Edits to a nanobody against a Streptomyces HD domain protein

The target was an HD domain-containing protein from Streptomyces.

Target sequence: MDELTVDWAMHVAEAELHAALPRRWVHCMGVARRAAALGQISGENADLLVAAATLHDVGYAPRLATTGFHPLDGARFLRDEHGADERLVRLVANHVGSPLTGRPMEMFSYR

Starting nanobody, numbered sequentially rather than by an antibody scheme: DVQLQASGGGSVQAGGSLRLSCVASQNLARFKLLGWYRQVPGSQRERVALIYRGFPIYAGSVEGRFTISRDNAKNSIYLQMNNLKPEDSAVYYCRATGLPQYWGQGTQVTVSS

All structures and binding effects described here were computed, not measured.

When I57->M was introduced into CDR2 of the starting nanobody, the first baseline, predicted binding declined. I57 had rested against the target's A32 and R33, and the methionine design could not be placed reliably. The site may have preferred a compact, branched side chain to a longer, flexible one. I57 stayed.

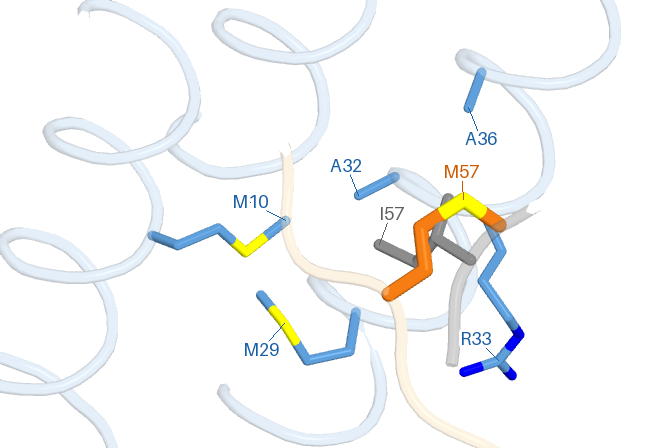
I57->M beside target M10, M29, A32, R33 and A36, with the old side chain gray, the new one orange and target residues blue. These views use one predicted model apiece and draw its polar contacts as dashes; the text goes by what most predictions agree on, which may be fewer bonds.

Computed against the baseline, R53->Y in CDR2 was negative for binding. R53 had lain against the target's E14 and formed a salt bridge with it. Tyrosine removed the positive charge, a possible cause, but the design gave no dependable pose in which to check this. It was dropped.

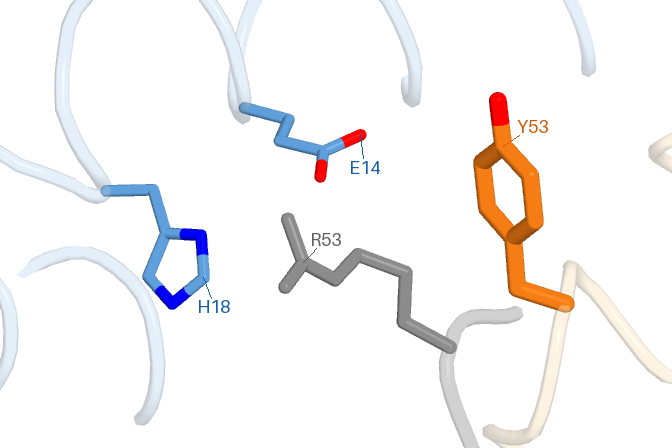
R53->Y beside target E14 and H18.

With F55->M in CDR2, predicted affinity fell. The F55 ring had packed against the target's M29, while the methionine design's position was uncertain. Both side chains are hydrophobic, so the ring's flat, rigid shape may have mattered. F55 was retained.

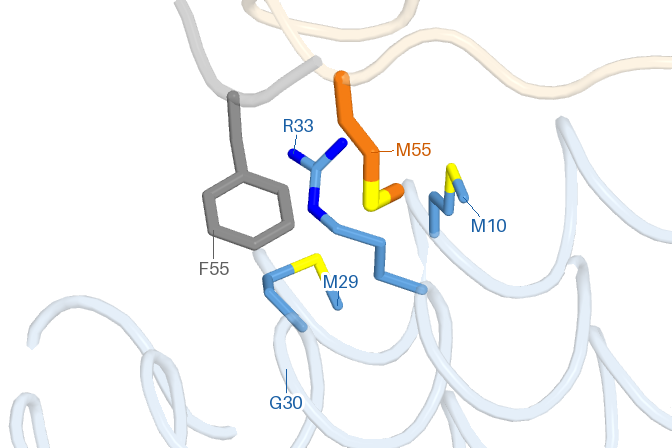
F55->M near target M10, M29, G30 and R33.

Per the model, Y52->Q in CDR2 probably boosted affinity by a large margin. Tyrosine had touched target M10, E14, W25 and M29, with hydrogen bonds to E14 and the M10 backbone. Glutamine kept the backbone bond and the packing on all but M29, and hydrogen-bonded to W25 instead of E14.

Binder L33, R47 and L50 also gained contact with target H11, V6 and M10, respectively, while target E3 lost its hydrogen bond to binder Y37 and its packing and salt bridge with binder R95. The slimmer side chain may have let the nanobody settle better against the target's helices. This design became the baseline.

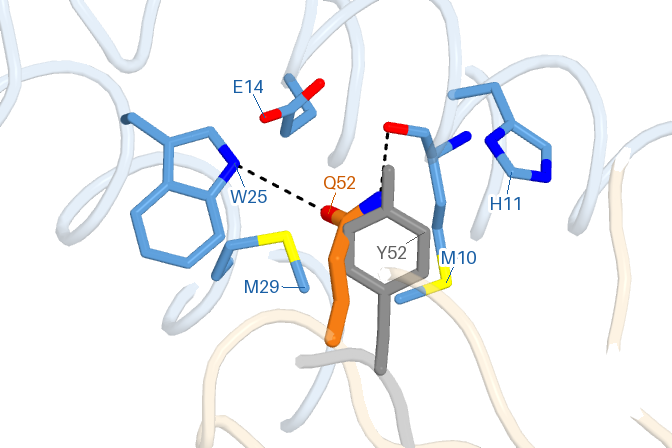
Y52->Q among target M10, H11, E14, W25 and M29.

When P56->A was introduced into CDR2, predicted binding improved. Proline and alanine alike only grazed the target's R33. The gains lay elsewhere, with binder L50 meeting target V6, binder R95 meeting target L4, and binder T97 meeting target D7. Removing proline's backbone constraint may have allowed the loop to adjust. The edit joined Y52->Q in the baseline.

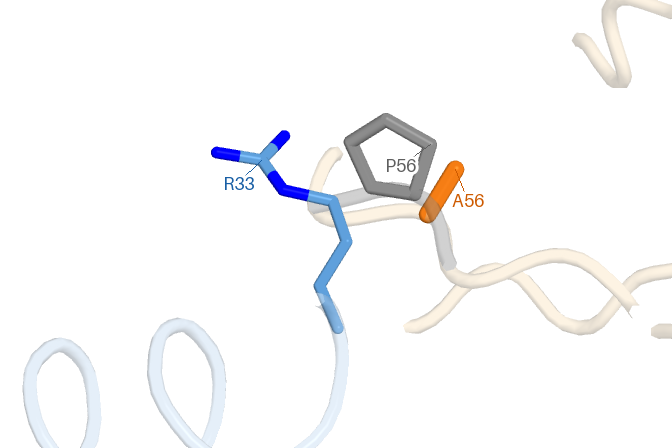
P56->A beside target R33.

Computed against this baseline, I57->V was strongly negative for binding. Isoleucine had spanned target M10 and R33, but valine, a carbon shorter, reached only R33. Binder Y37, R95 and W103 all came away from target L4, although binder K32 gained contact with target E14. Reaching M10 may have helped seat the wider interface. The edit was discarded.

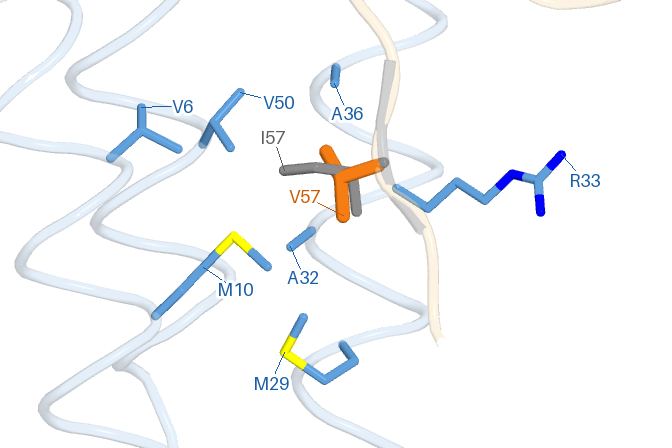
I57->V with nearby target residues including M10, A32, R33 and A36.

With R53->K, predicted affinity fell sharply. Lysine kept arginine's salt bridge with target E14 and its packing against E14, H18 and W25, so the local contacts did not explain the drop. Farther away, binder Y37 and R95 lost target L4, and binder L50 lost target V6. The baseline kept R53.

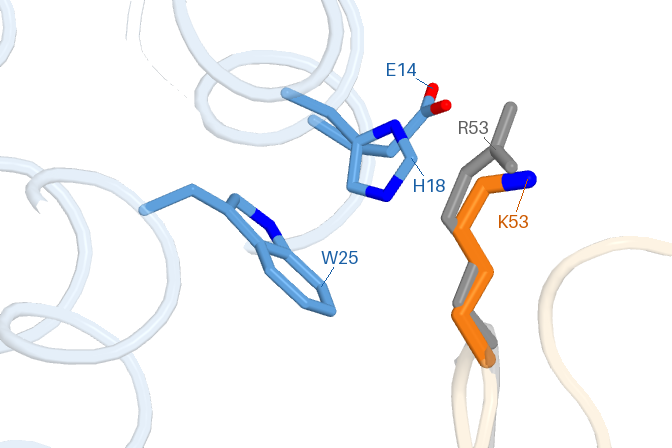
R53->K beside target E14, H18 and W25.

According to the model, L33->Y in CDR1 probably lowered affinity greatly. Leucine had fitted against D7, M10 and H11 on one face of a target helix. No trustworthy pose emerged with tyrosine, whose ring may have been too bulky for that space. L33 stayed.

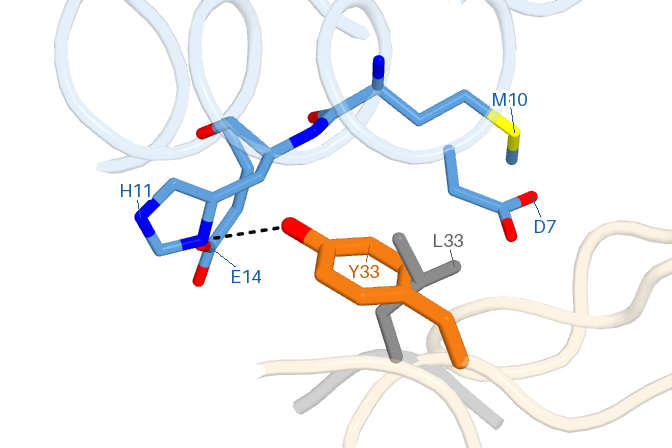
L33->Y facing target D7, M10, H11 and E14.

When Q52->F was introduced into the baseline, predicted binding declined. Phenylalanine kept the packing against target M10, E14 and W25 and added H11, but could not make glutamine's hydrogen bond to the M10 backbone. Binder F55 traded target G30 for W25 and V26, and binder K32 gained target E14, while binder Y37 and L50 lost target L4 and M10, respectively. As with the original tyrosine, a ring here seemed to disturb the surrounding fit. Q52 was kept.

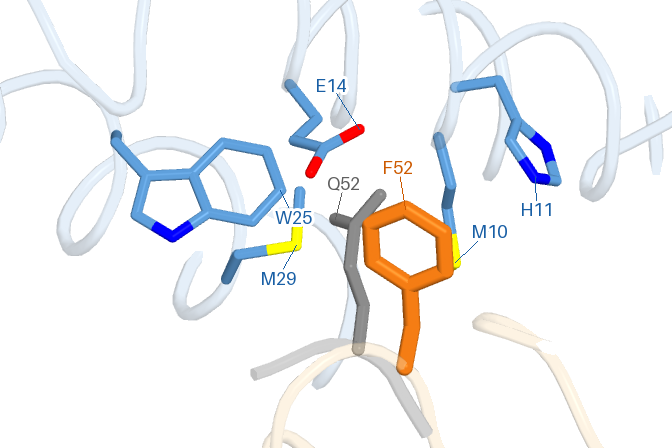
Q52->F among target M10, H11, E14, W25 and M29.

Computed against the baseline, Q52->M was about flat for binding. Methionine also gave up the backbone hydrogen bond and touched target M10, H11, E14 and W25. Binder K32 again gained target E14, but this time nothing was lost elsewhere. That suggested that a slender, flexible shape mattered more than the hydrogen bond. The baseline was unchanged.

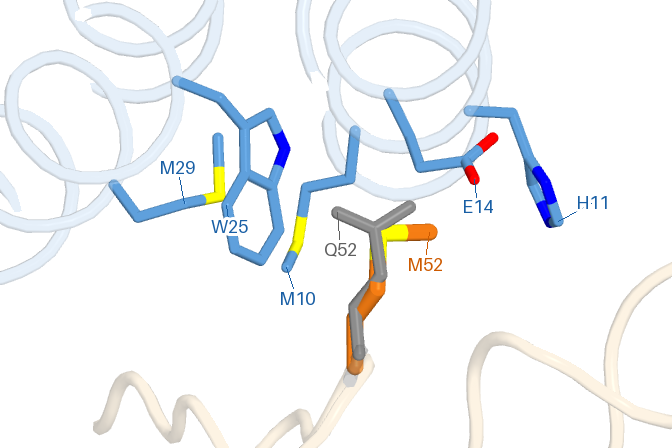
Q52->M among target M10, H11, E14, W25 and M29.

With L50->M in CDR2, modelled affinity fell. Both side chains lay against target V6, D7 and M10, leaving no clear local explanation. Binder K32 gained contact with target E14, and binder Y37 gained a hydrogen bond to target D7. However, binder Y37 and W103 left target L4, which may have outweighed those gains. L50 was retained.

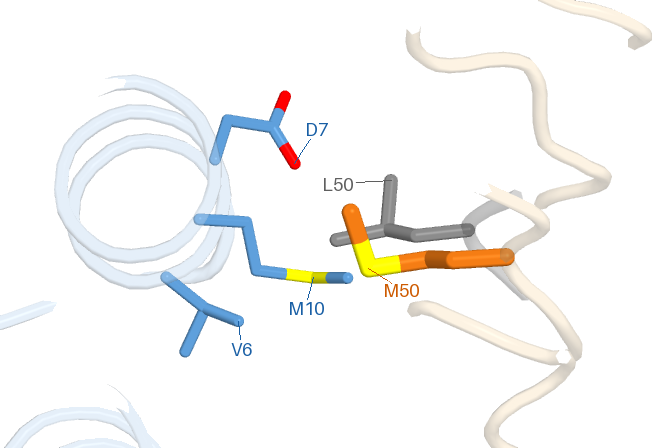
L50->M against target V6, D7 and M10.

Per the model, T97->S in CDR3 probably boosted affinity. Threonine had pressed against target D7 and hydrogen-bonded to it. Serine gave up the packing, kept the bond and added another to target H11. Losing the methyl group plausibly freed the hydroxyl to reach both polar side chains. The edit was carried into the baseline.

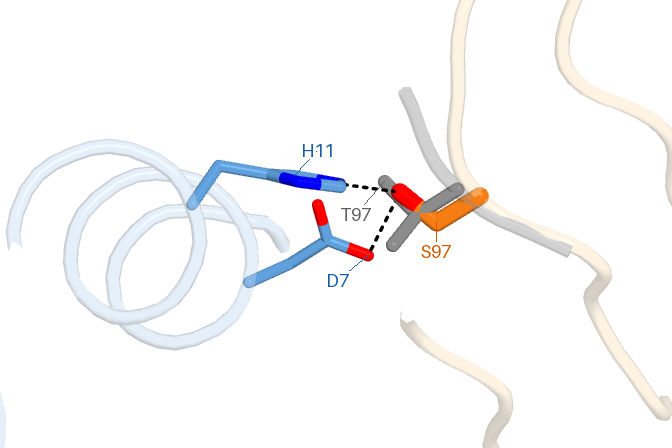
T97->S beside target D7 and H11.

When L33->W was introduced into the new baseline, predicted binding declined steeply. Leucine had still been nestled against target D7, M10 and H11, and the tryptophan design could not be positioned with any certainty. Together with the tyrosine result, this pointed to a site with too little room for an aromatic ring. The edit was dropped.

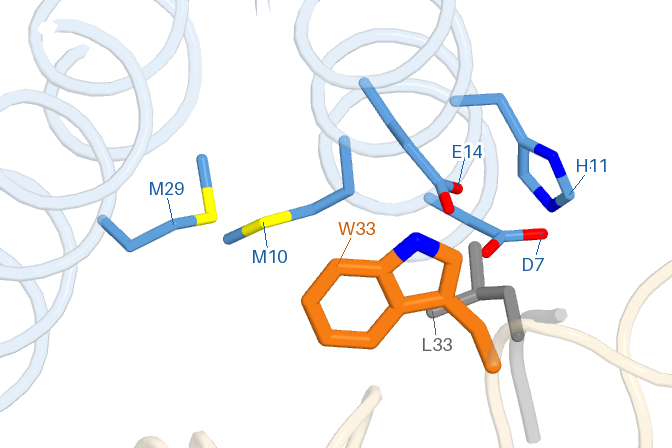
L33->W near target D7, M10, H11, E14 and M29.

Computed against the current baseline, R53->Y was roughly flat for binding. Tyrosine covered target E14, H18 and W25 as arginine had, with a hydrogen bond to E14 replacing the salt bridge, and binder Q52 gained contact with target W25. The same edit had hurt the starting design, so its cost apparently depended on the surrounding residues. R53 stayed.

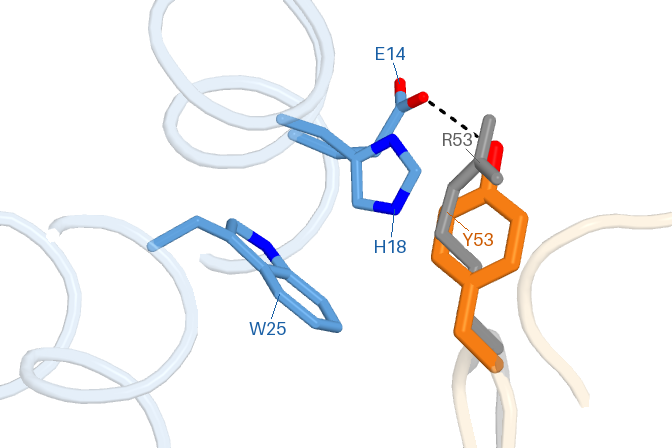
R53->Y beside target E14, H18 and W25.

With F55->R, expected affinity fell heavily. Phenylalanine had lain across target M29, G30 and R33, where glycine's lack of a side chain leaves room for a ring. The arginine design had no reliable pose. A positive charge probably suited neither this largely nonpolar patch nor the target's nearby R33. F55 was kept.

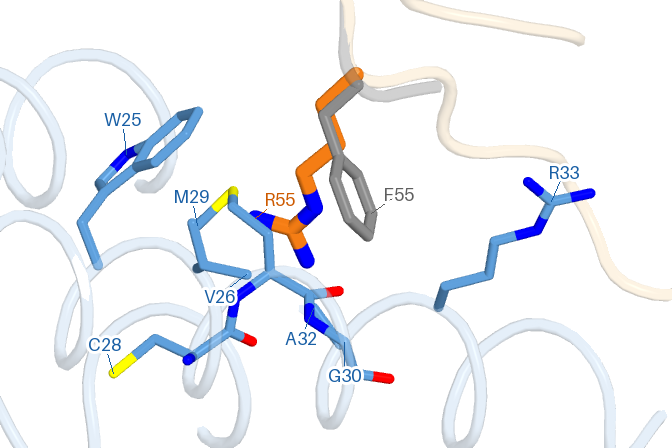
F55->R laid onto the earlier design's pose, near target residues including W25, M29, G30 and R33.

By the model's estimate, I57->E probably lowered affinity a great deal. Isoleucine had sat against target M10, A32 and R33, and no convincing arrangement was found for the glutamate design. Although glutamate could in principle pair with the target's R33, burying a charge beside M10 and A32 likely cost more. The edit was discarded.

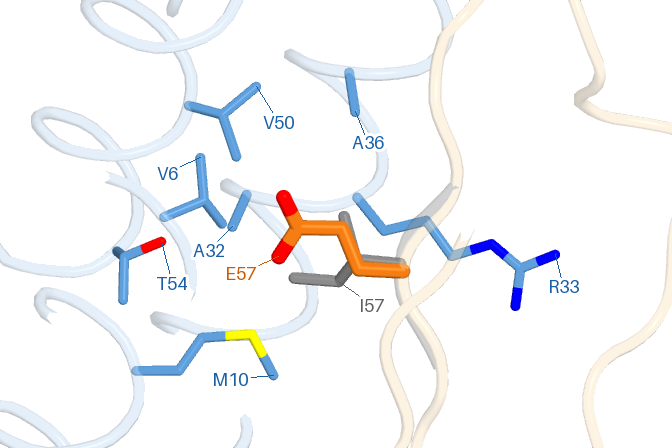
I57->E laid onto the earlier design's pose, near target residues including M10, A32, R33 and A36.

When R53->F was introduced, predicted binding declined severely. Arginine had contacted target E14, H18 and W25, while the phenylalanine design's placement remained unresolved. Phenylalanine lacks only the hydroxyl of tyrosine, which this same baseline had tolerated, suggesting that target E14 needed a polar partner here. The baseline stood.

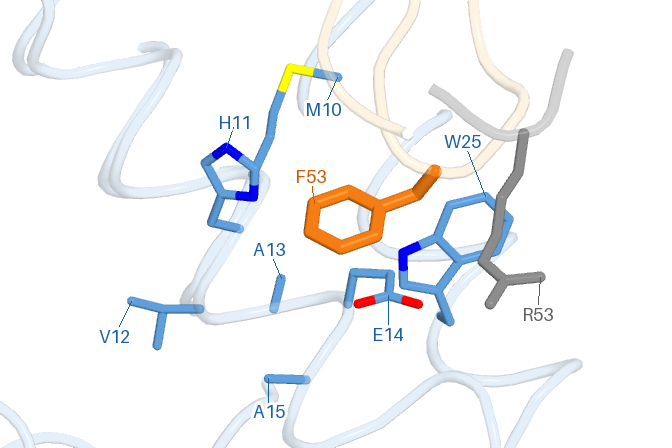
R53->F laid onto the earlier design's pose, near target residues including M10, H11, E14 and W25.

Computed against the same baseline, R53->K was about neutral for binding. Lysine preserved the salt bridge with target E14 and the packing against E14, H18 and W25, while binder F55 lost contact with target R33. Before T97->S, this edit had been very costly and had broken distant contacts with target L4 and V6. Their survival here may account for the difference. R53 was retained.

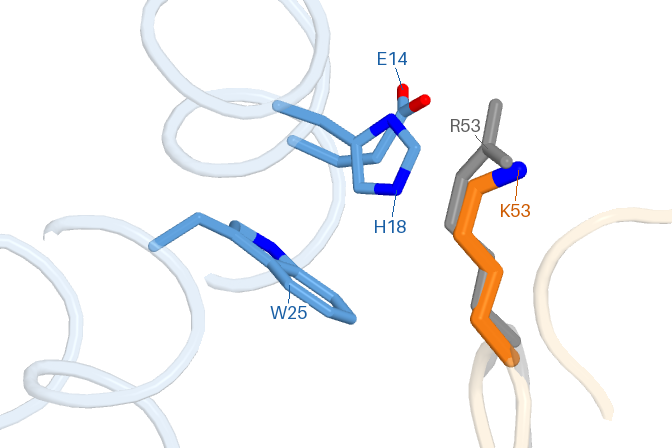
R53->K next to target E14, H18 and W25.

The best design carried Y52->Q, P56->A and T97->S. It was predicted to bind far better than the starting nanobody, and its interface was modelled with confidence.

Final sequence: DVQLQASGGGSVQAGGSLRLSCVASQNLARFKLLGWYRQVPGSQRERVALIQRGFAIYAGSVEGRFTISRDNAKNSIYLQMNNLKPEDSAVYYCRASGLPQYWGQGTQVTVSS

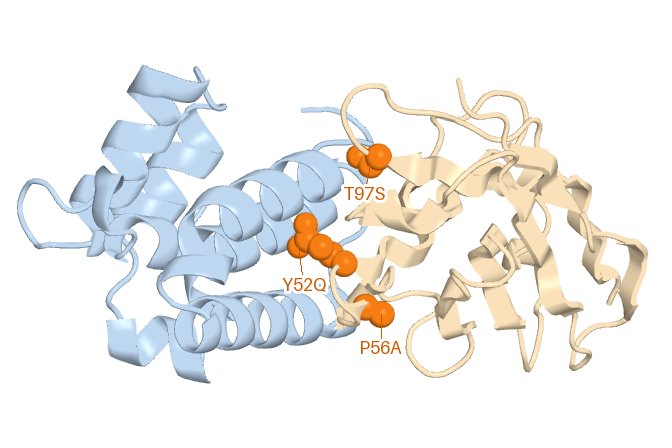
The whole final complex, with the target pale blue, the binder pale orange and the side chains changed by Y52->Q, P56->A and T97->S as orange spheres.

Overall, the predictions favored a closely fitted hydrophobic core, with binder L33, L50 and I57 around target M10, and binder F55 across target M29, G30 and R33. Beside that core, they favored a slender glutamine or methionine at binder position 52, alanine over proline at 56, and a small serine at 97 that could hydrogen-bond to target D7 and H11. Position 53 did best with a side chain able to make a polar contact with target E14. Arginine was the dependable choice, since lysine and tyrosine matched it only in the design carrying all three edits.

Around the edge, the final model held salt bridges from binder K32, R47, E63 and R95 to target E14, D47, R33 and D7, respectively, and binder Y37, R95 and W103 rested against target L4. None of those binder positions was edited, but lost contact with L4 accompanied several declines. The predictions disfavored aromatic rings at binder positions 33 and 52, phenylalanine at 53, methionine at 50, 55 or 57, a shorter side chain at 57, and the charges of arginine at 55 and glutamate at 57.